# Reshaping a nanobody against a Tsi6 domain

A phenylalanine on a target helix lay at the centre of this site, with side chains from the nanobody's CDR3 gathered around it. The target was a Tsi6 domain-containing protein from Agarivorans. Every structure and change in binding described here was predicted, not measured.

Target sequence: MNYSKLSASSGLALVEFSKKNISSIEEAIYDSILAQLTFISDEAKQGRNPRTSLPKGKTFTYGVLASRNFASPEELKLKGLLDEVTSHLYPEDYQ

Starting nanobody: QVQLQESGGGLVQAGGSLRLSCAASGRTFSIYVMGWFRQAPGKEREFVAAVSWRDGSTYYADSVKGRFTISRDNAKNTVFLQMNSLKPEDTAVYYCAGSAFDFVSPDRRFYTYWGKGTQVTVSS

The two are predicted to dock like this:
């Protein structure tokens, strides 16, 4: 896992999510995605794998939340940032 | 944003009881778990208890099981910590915490929202 790339991609996603007025997205969905990105960024900055930090049997849900709830062009741009985070979080899937 | 406000702290003799309250306000729809952490001088903030907003299930640190009870108000947005049989080692700042993650964990890294804390002092 490339922690520098994971930290950079999750950090960028955090900044862009914080700048956008995405009031069309339910507040709970938005806050869940922000909480997950914050956790991923903080773990990556410490050189820890965010996937192994989760309780057994738990996974990140930001991708499913975005896939189900993002539709506008602006929302799909934000989803693209989440996809970039995923590429560094699950590097084995992007070989 | 979410604001958490603790109350009920104070000075109490060993063997006594206190009840802490935490009121959540703001965007409370984002809270799935509420709980309590504490921090004694010179120590790390440690988990005390939590309750799931989804199903009401509760979790306790081993050091407080049988002495502390976490509960929630039927009207959402408030949690209580009933602390019985208090010991000097329970002396700490007690923090209300809220999680935007849909699972209960003793790991503080999953708690997104934090109160300012309330002092509990147990004298011998």
């Amino acid at each position: 896992m490339n922690y520098s790339k994971l930290s950079a991609s999750s950090g960028l996603a955090l900044v862009e999510f914080s700048k956008k007025n995405i009031s069309s997205i339910e507040e709970a969905i938005y806050d869940s995605i922000l909480a997950q990105l914050t956790f991923i960024s903080d773990e990556a900055k410490q050189g820890r794998n965010p996937r192994t930090s989760l309780p057994k049997g738990k996974t990140f849900t930001y991708g499913v939340l975005a896939s189900r709830n993002f539709a506008s062009p602006e929302e799909l741009k934000l989803k693209g940032l989440l996809d970039e985070v995923t590429s560094h979080l699950y590097p084995e899937d992007y070989q | 944003q979410v604001q958490l406000q603790e109350s009920g702290g104070g000075l109490v003799q060993a063997g006594g009881s206190l009840r802490l309250s935490c009121a959540a306000s703001g965007r409370t729809f984002s809270i799935y778990v509420m709980g309590w952490f504490r921090q004694a001088p010179g120590k790390e903030r440690e988990f005390v208890a939590a309750v799931s907003w989804r199903d009401g299930s509760t979790y306790y640190a081993d050091s407080v099981k049988g002495r502390f009870t976490i509960s929630r108000d039927n009207a959402k947005n408030t949690v209580f910590l009933q602390m019985n049989s208090l010991k000097p080692e329970d002396t700490a700042v007690y923090y209300c915490a809220g999680s935007a993650f849909d699972f209960v964990s003793p790991d503080r890294r999953f708690y997104t929202y934090w109160g300012k804390g309330t002092q509990v002092t147990v004298s011998s």

Numbering runs sequentially along each chain, not by an antibody scheme. That phenylalanine was the target's F39, met by the binder's F101, R109 and F110, while the binder's R27 and S30 faced an acidic patch, the target's E27 and D31. Each design was compared with the best so far, the reference.

## M34T

Replacing the binder's M34 with threonine left predicted binding about the same and was not kept. Neither side chain at this CDR1 position made lasting contact with the target.

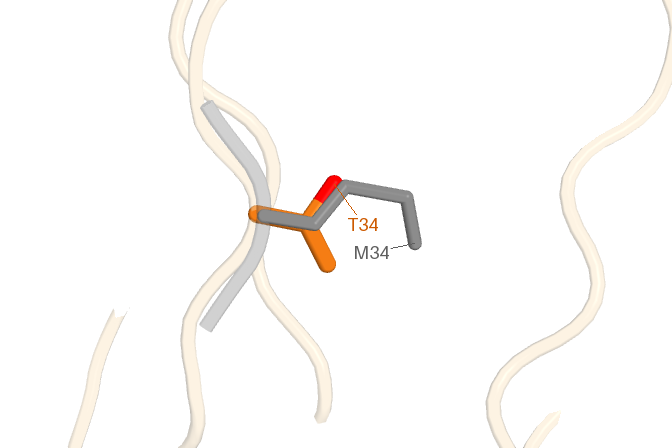
M34T, with the old side chain gray and the new one orange; target residues, blue in other close-ups, are too distant to be drawn. The close-ups each come from a single predicted structure, whose polar contacts are dashed; the text follows the consensus of the predictions, so the two can differ.

## R109Y and T112M

With R109Y and T112M in CDR3, the design underperformed badly in silico. The binder's R109 had rested against the target's F39 and formed a salt bridge with its E43, despite the target's positive R48 nearby. T112 had only grazed the target's A35. The variant could not be placed reliably; losing the charge pair was one plausible cause.

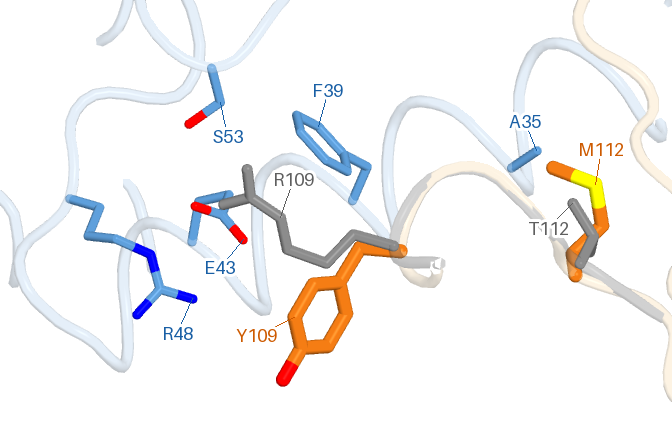
R109Y and T112M, laid onto the earlier pose beside the target's A35, F39, E43 and R48.

## F101I and R109L

The pair F101I and R109L was expected to give a far weaker binder. The binder's F101 had covered the target's A35, Q36 and F39, so an aromatic ring and the arginine's salt bridge disappeared together. No dependable pose emerged, and neither replacement could be blamed alone.

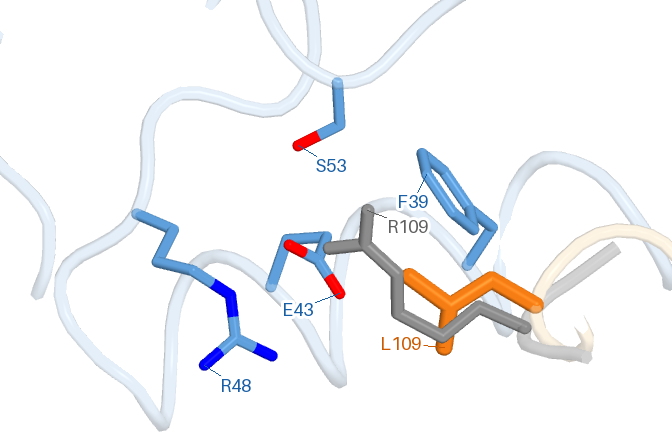
R109L, laid onto the earlier pose near the target's F39, E43, R48 and S53.

## I31L and F101W

Combining I31L with F101W roughly matched the reference in silico, so the reference stood. Binder position 31 had no steady contact either way. The tryptophan kept the target's Q36 and F39, gave up its A35 and reached its L54 and F60, suggesting room for a larger ring but no clear reward.

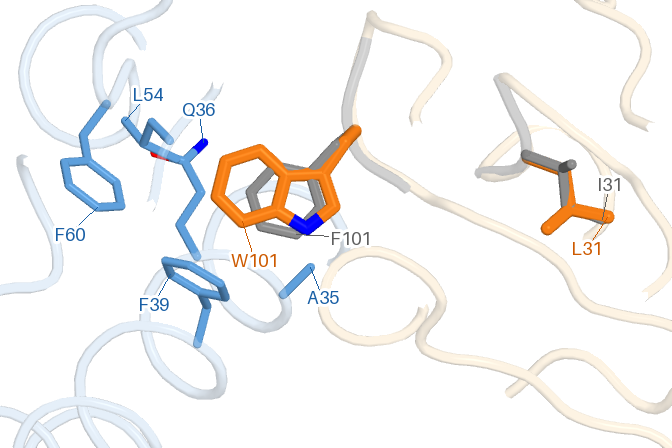
F101W and I31L, with the target's A35, Q36, F39, L54 and F60.

## R27A and F110M

A design carrying R27A and F110M fell far behind in silico. The binder's R27 had formed salt bridges with the target's E27 and D31, and its F110 had nestled among the target's F39, S53, L54 and P55. Losing either the charge or the flat ring might have mattered, but the new pose was too uncertain to interpret.

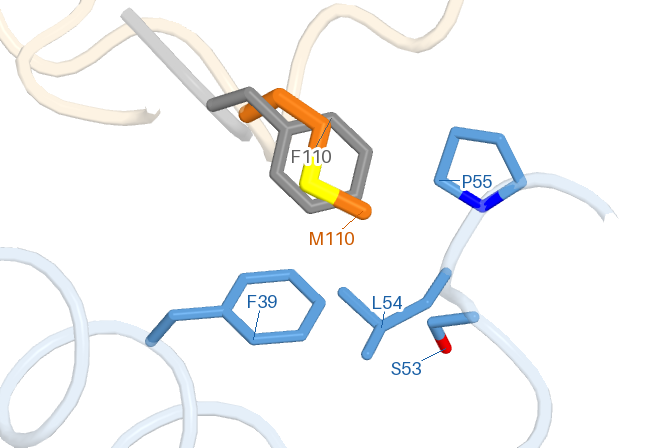
F110M, with the target's F39, S53, L54 and P55.

## A100L

On its own, A100L made no appreciable difference to predicted binding and was not adopted. The binder's alanine had skimmed the target's D31, S32 and A35. Leucine settled against that A35, a nonpolar contact that apparently added little.

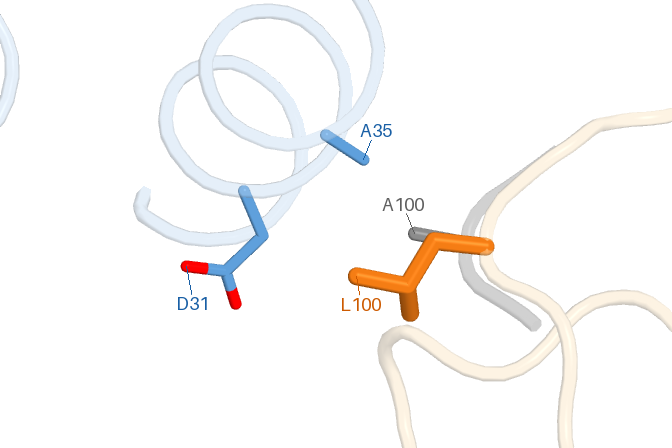
A100L, with the target's D31 and A35.

## Y32K and A100L

When Y32K accompanied A100L, the design outperformed the reference in silico and took its place. The leucine now leaned on the target's D31 and A35, while binder position 32 had no steady contact before or after. Since A100L alone had been neutral, the lysine seemed to matter, by itself or with the leucine. Positive charge may have suited the acidic patch at a distance.

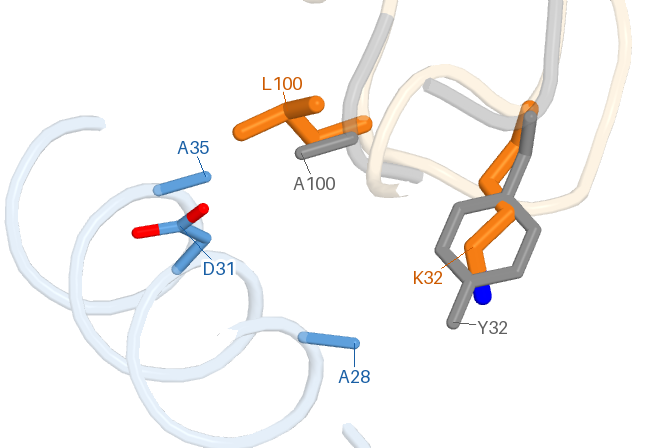
A100L and Y32K, with the target's A28, D31 and A35.

## S30N and L100F

Together, S30N and L100F were expected to make a much weaker binder. The binder's S30 had hydrogen-bonded to the target's D31, which the binder's L100 also touched. Two larger side chains may have crowded that aspartate, though no trustworthy pose was available to show it.

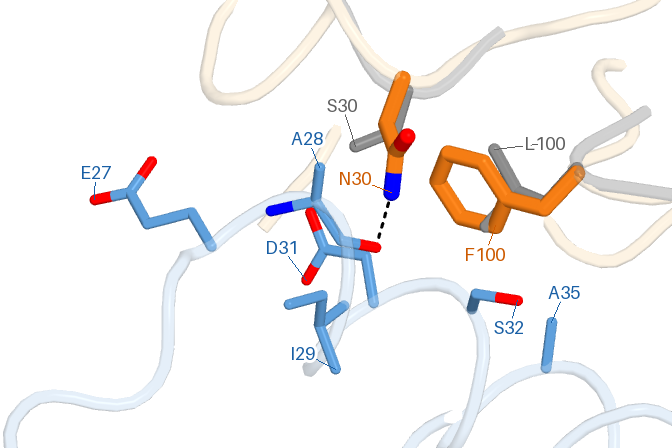
S30N and L100F, with target residues including E27, A28, D31 and A35.

## S30A

The single replacement S30A underperformed in silico. Alanine lay against the target's A28 but lost the hydrogen bond to its D31. The serine's hydroxyl, a good partner for a carboxylate, was probably what the design missed.

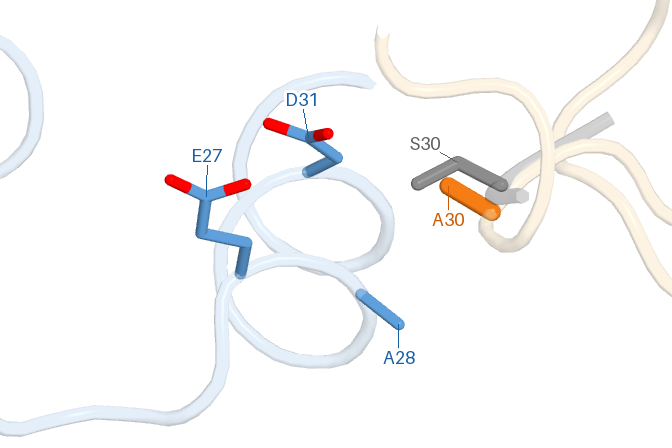
S30A, with the target's E27, A28 and D31.

## F29S

The F29S design was expected to be a stronger binder and became the reference. In CDR1, the phenylalanine had pressed against the target's E27 and A28, whereas serine formed a hydrogen bond with that glutamate. A small polar group seemed to suit this acidic surface better than a greasy ring.

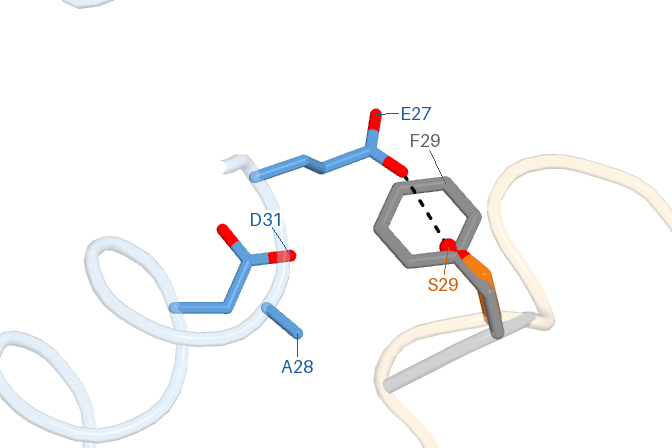
F29S, with the target's E27, A28 and D31.

## I31V and V104L

With I31V and V104L, the nanobody outperformed the reference in silico, and both were carried forward. Binder position 31 still had no steady partner, and position 104, previously without one, now just brushed the target's P55. Such faint contact did not explain the gain.

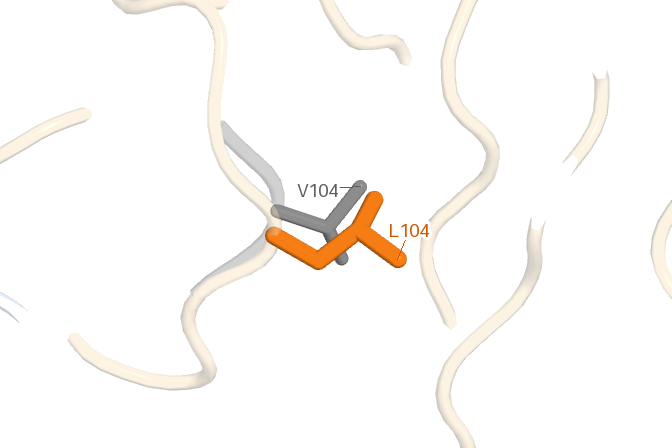
V104L, with no target residue near enough to be drawn.

## F103W and S105G

The CDR3 replacements F103W and S105G underperformed by a wide margin in silico. The binder's F103 had lain along the target's loop at L54, P55 and K58, with its S105 just reaching the proline. The variant's position was uncertain. The bigger ring may have fitted poorly, or glycine may have loosened CDR3.

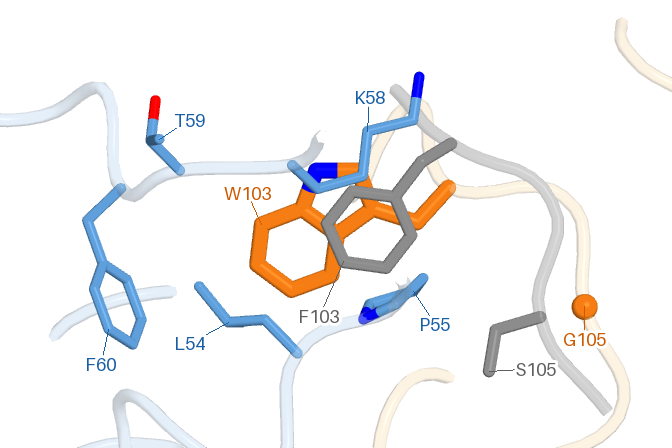
F103W and S105G, with the target's L54, P55, K58, T59 and F60.

## S29G and L100F

Pairing S29G with L100F gave a design expected to be a far weaker binder. The binder's S29 by now only grazed the target's E27 and A28, and glycine lost even that. Phenylalanine met the target's D31 and A35, as leucine had. Elsewhere, the binder's F103 lost the target's L54, and its F110 traded the target's S53 for P55. Extra bulk or a more flexible CDR1 may have shifted the interface.

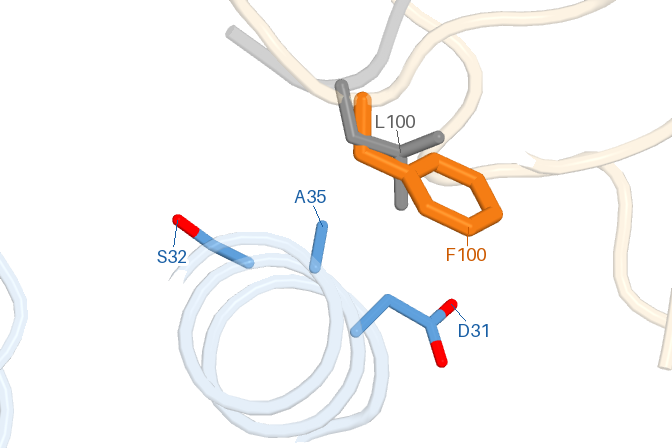
L100F, with the target's D31, S32 and A35.

## F101L

By itself, F101L underperformed severely in silico. The ring had spanned the target's A35, Q36 and F39, and with leucine the complex could not be modelled with confidence. Hydrophobicity alone seemed insufficient here; a broad aromatic face probably fitted this stretch of helix better.

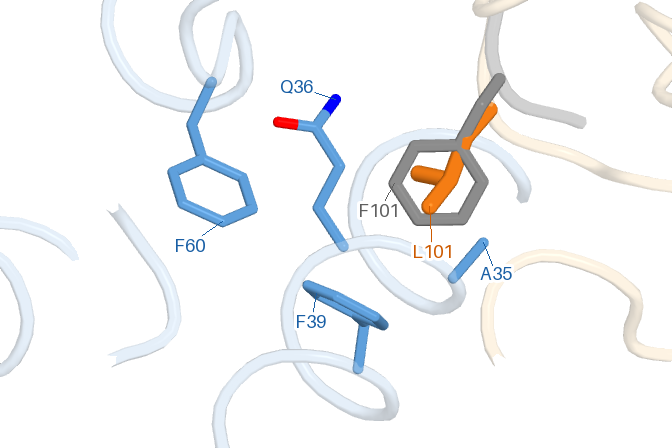
F101L, with the target's A35, Q36, F39 and F60.

## L100A

The reversion L100A came out about level in silico, so leucine stayed. Its contacts with the target's D31 and A35 gave way to light touches on those residues and the neighbouring S32. This supported the inference that Y32K had supplied the earlier gain.

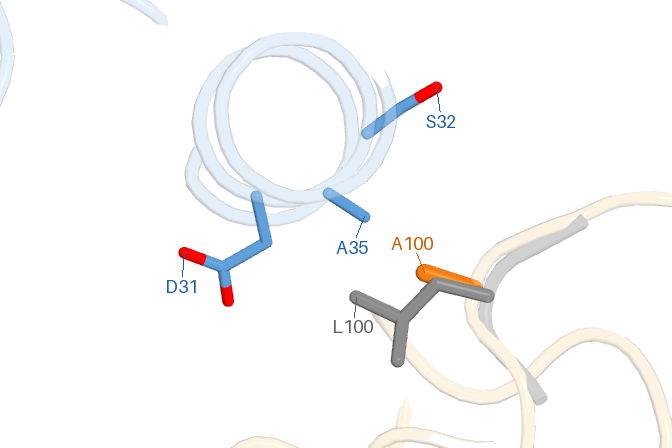
L100A, with the target's D31, S32 and A35.

## F101L and F110Y

With F101L and F110Y, the design was expected to be a much weaker binder. Both original rings had contacted the target's F39, and the variant found no reliable placement. Because F101L alone had been so damaging, the cost of the tyrosine's hydroxyl remained unknown.

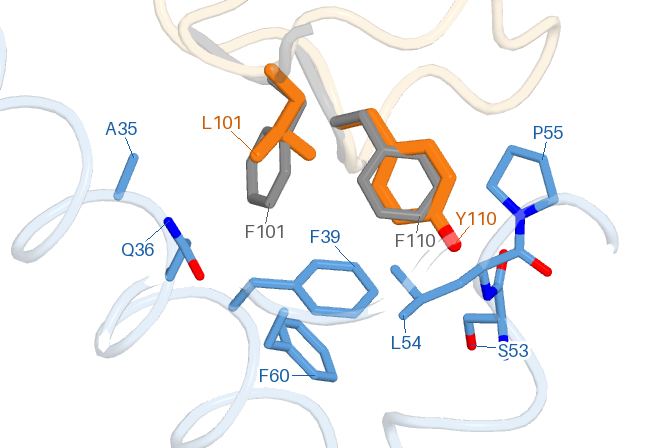
F110Y and F101L, laid onto the earlier pose near target residues including Q36, F39, S53 and L54.

## L100R and F101W

The combination of L100R and F101W greatly underperformed in silico. Arginine touched the target's D31 and A35 without forming a salt bridge, and tryptophan spread over the target's A35, Q36, F39, L54 and F60. Meanwhile, the binder's R109 lost its close packing with the target's E43, and its F110 exchanged the target's S53 for P55. Tryptophan had been tolerated in an earlier background, so the arginine, or the combined bulk, was the likelier problem.

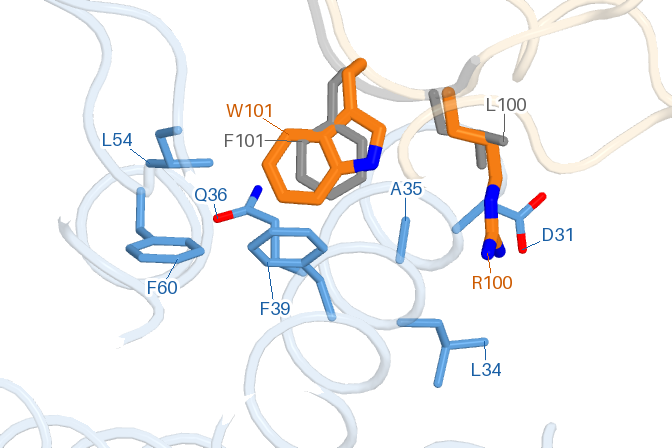
F101W and L100R, with target residues including D31, A35, F39, L54 and F60.

## What this target wanted

The best design carried F29S, I31V, Y32K, A100L and V104L. It was expected to be a far stronger binder than the starting nanobody, although its interface was modelled with only moderate confidence.

Final nanobody: QVQLQESGGGLVQAGGSLRLSCAASGRTSSVKVMGWFRQAPGKEREFVAAVSWRDGSTYYADSVKGRFTISRDNAKNTVFLQMNSLKPEDTAVYYCAGSLFDFLSPDRRFYTYWGKGTQVTVSS

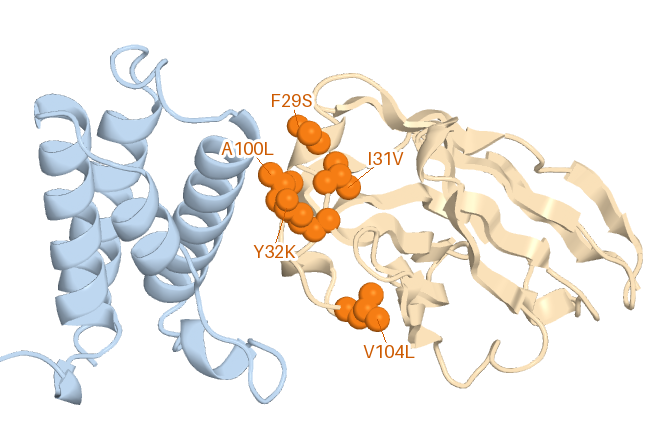
The final complex, with the target pale blue, the binder pale orange and the side chains that differ from the start as orange spheres.

The predictions favored keeping the core and adjusting its edges. The clearest needs were an aromatic ring at binder position 101, against the target's F39, and a small hydrogen-bonding side chain at binder position 30, facing the target's D31. They also favored retaining the binder's F103 and F110 along the target's loop, and its R27 and R109 opposite acidic residues, though these were only ever replaced alongside something else.

At the edges, the predictions favored serine at binder position 29, probably lysine at 32, and V31 with L104 as a pair. Binder position 100 accepted alanine or leucine. The changes to avoid were aliphatic side chains at 101, loss of the hydroxyl at 30 and, on the evidence of paired replacements, loss of either interface arginine or anything as large as phenylalanine or arginine at 100.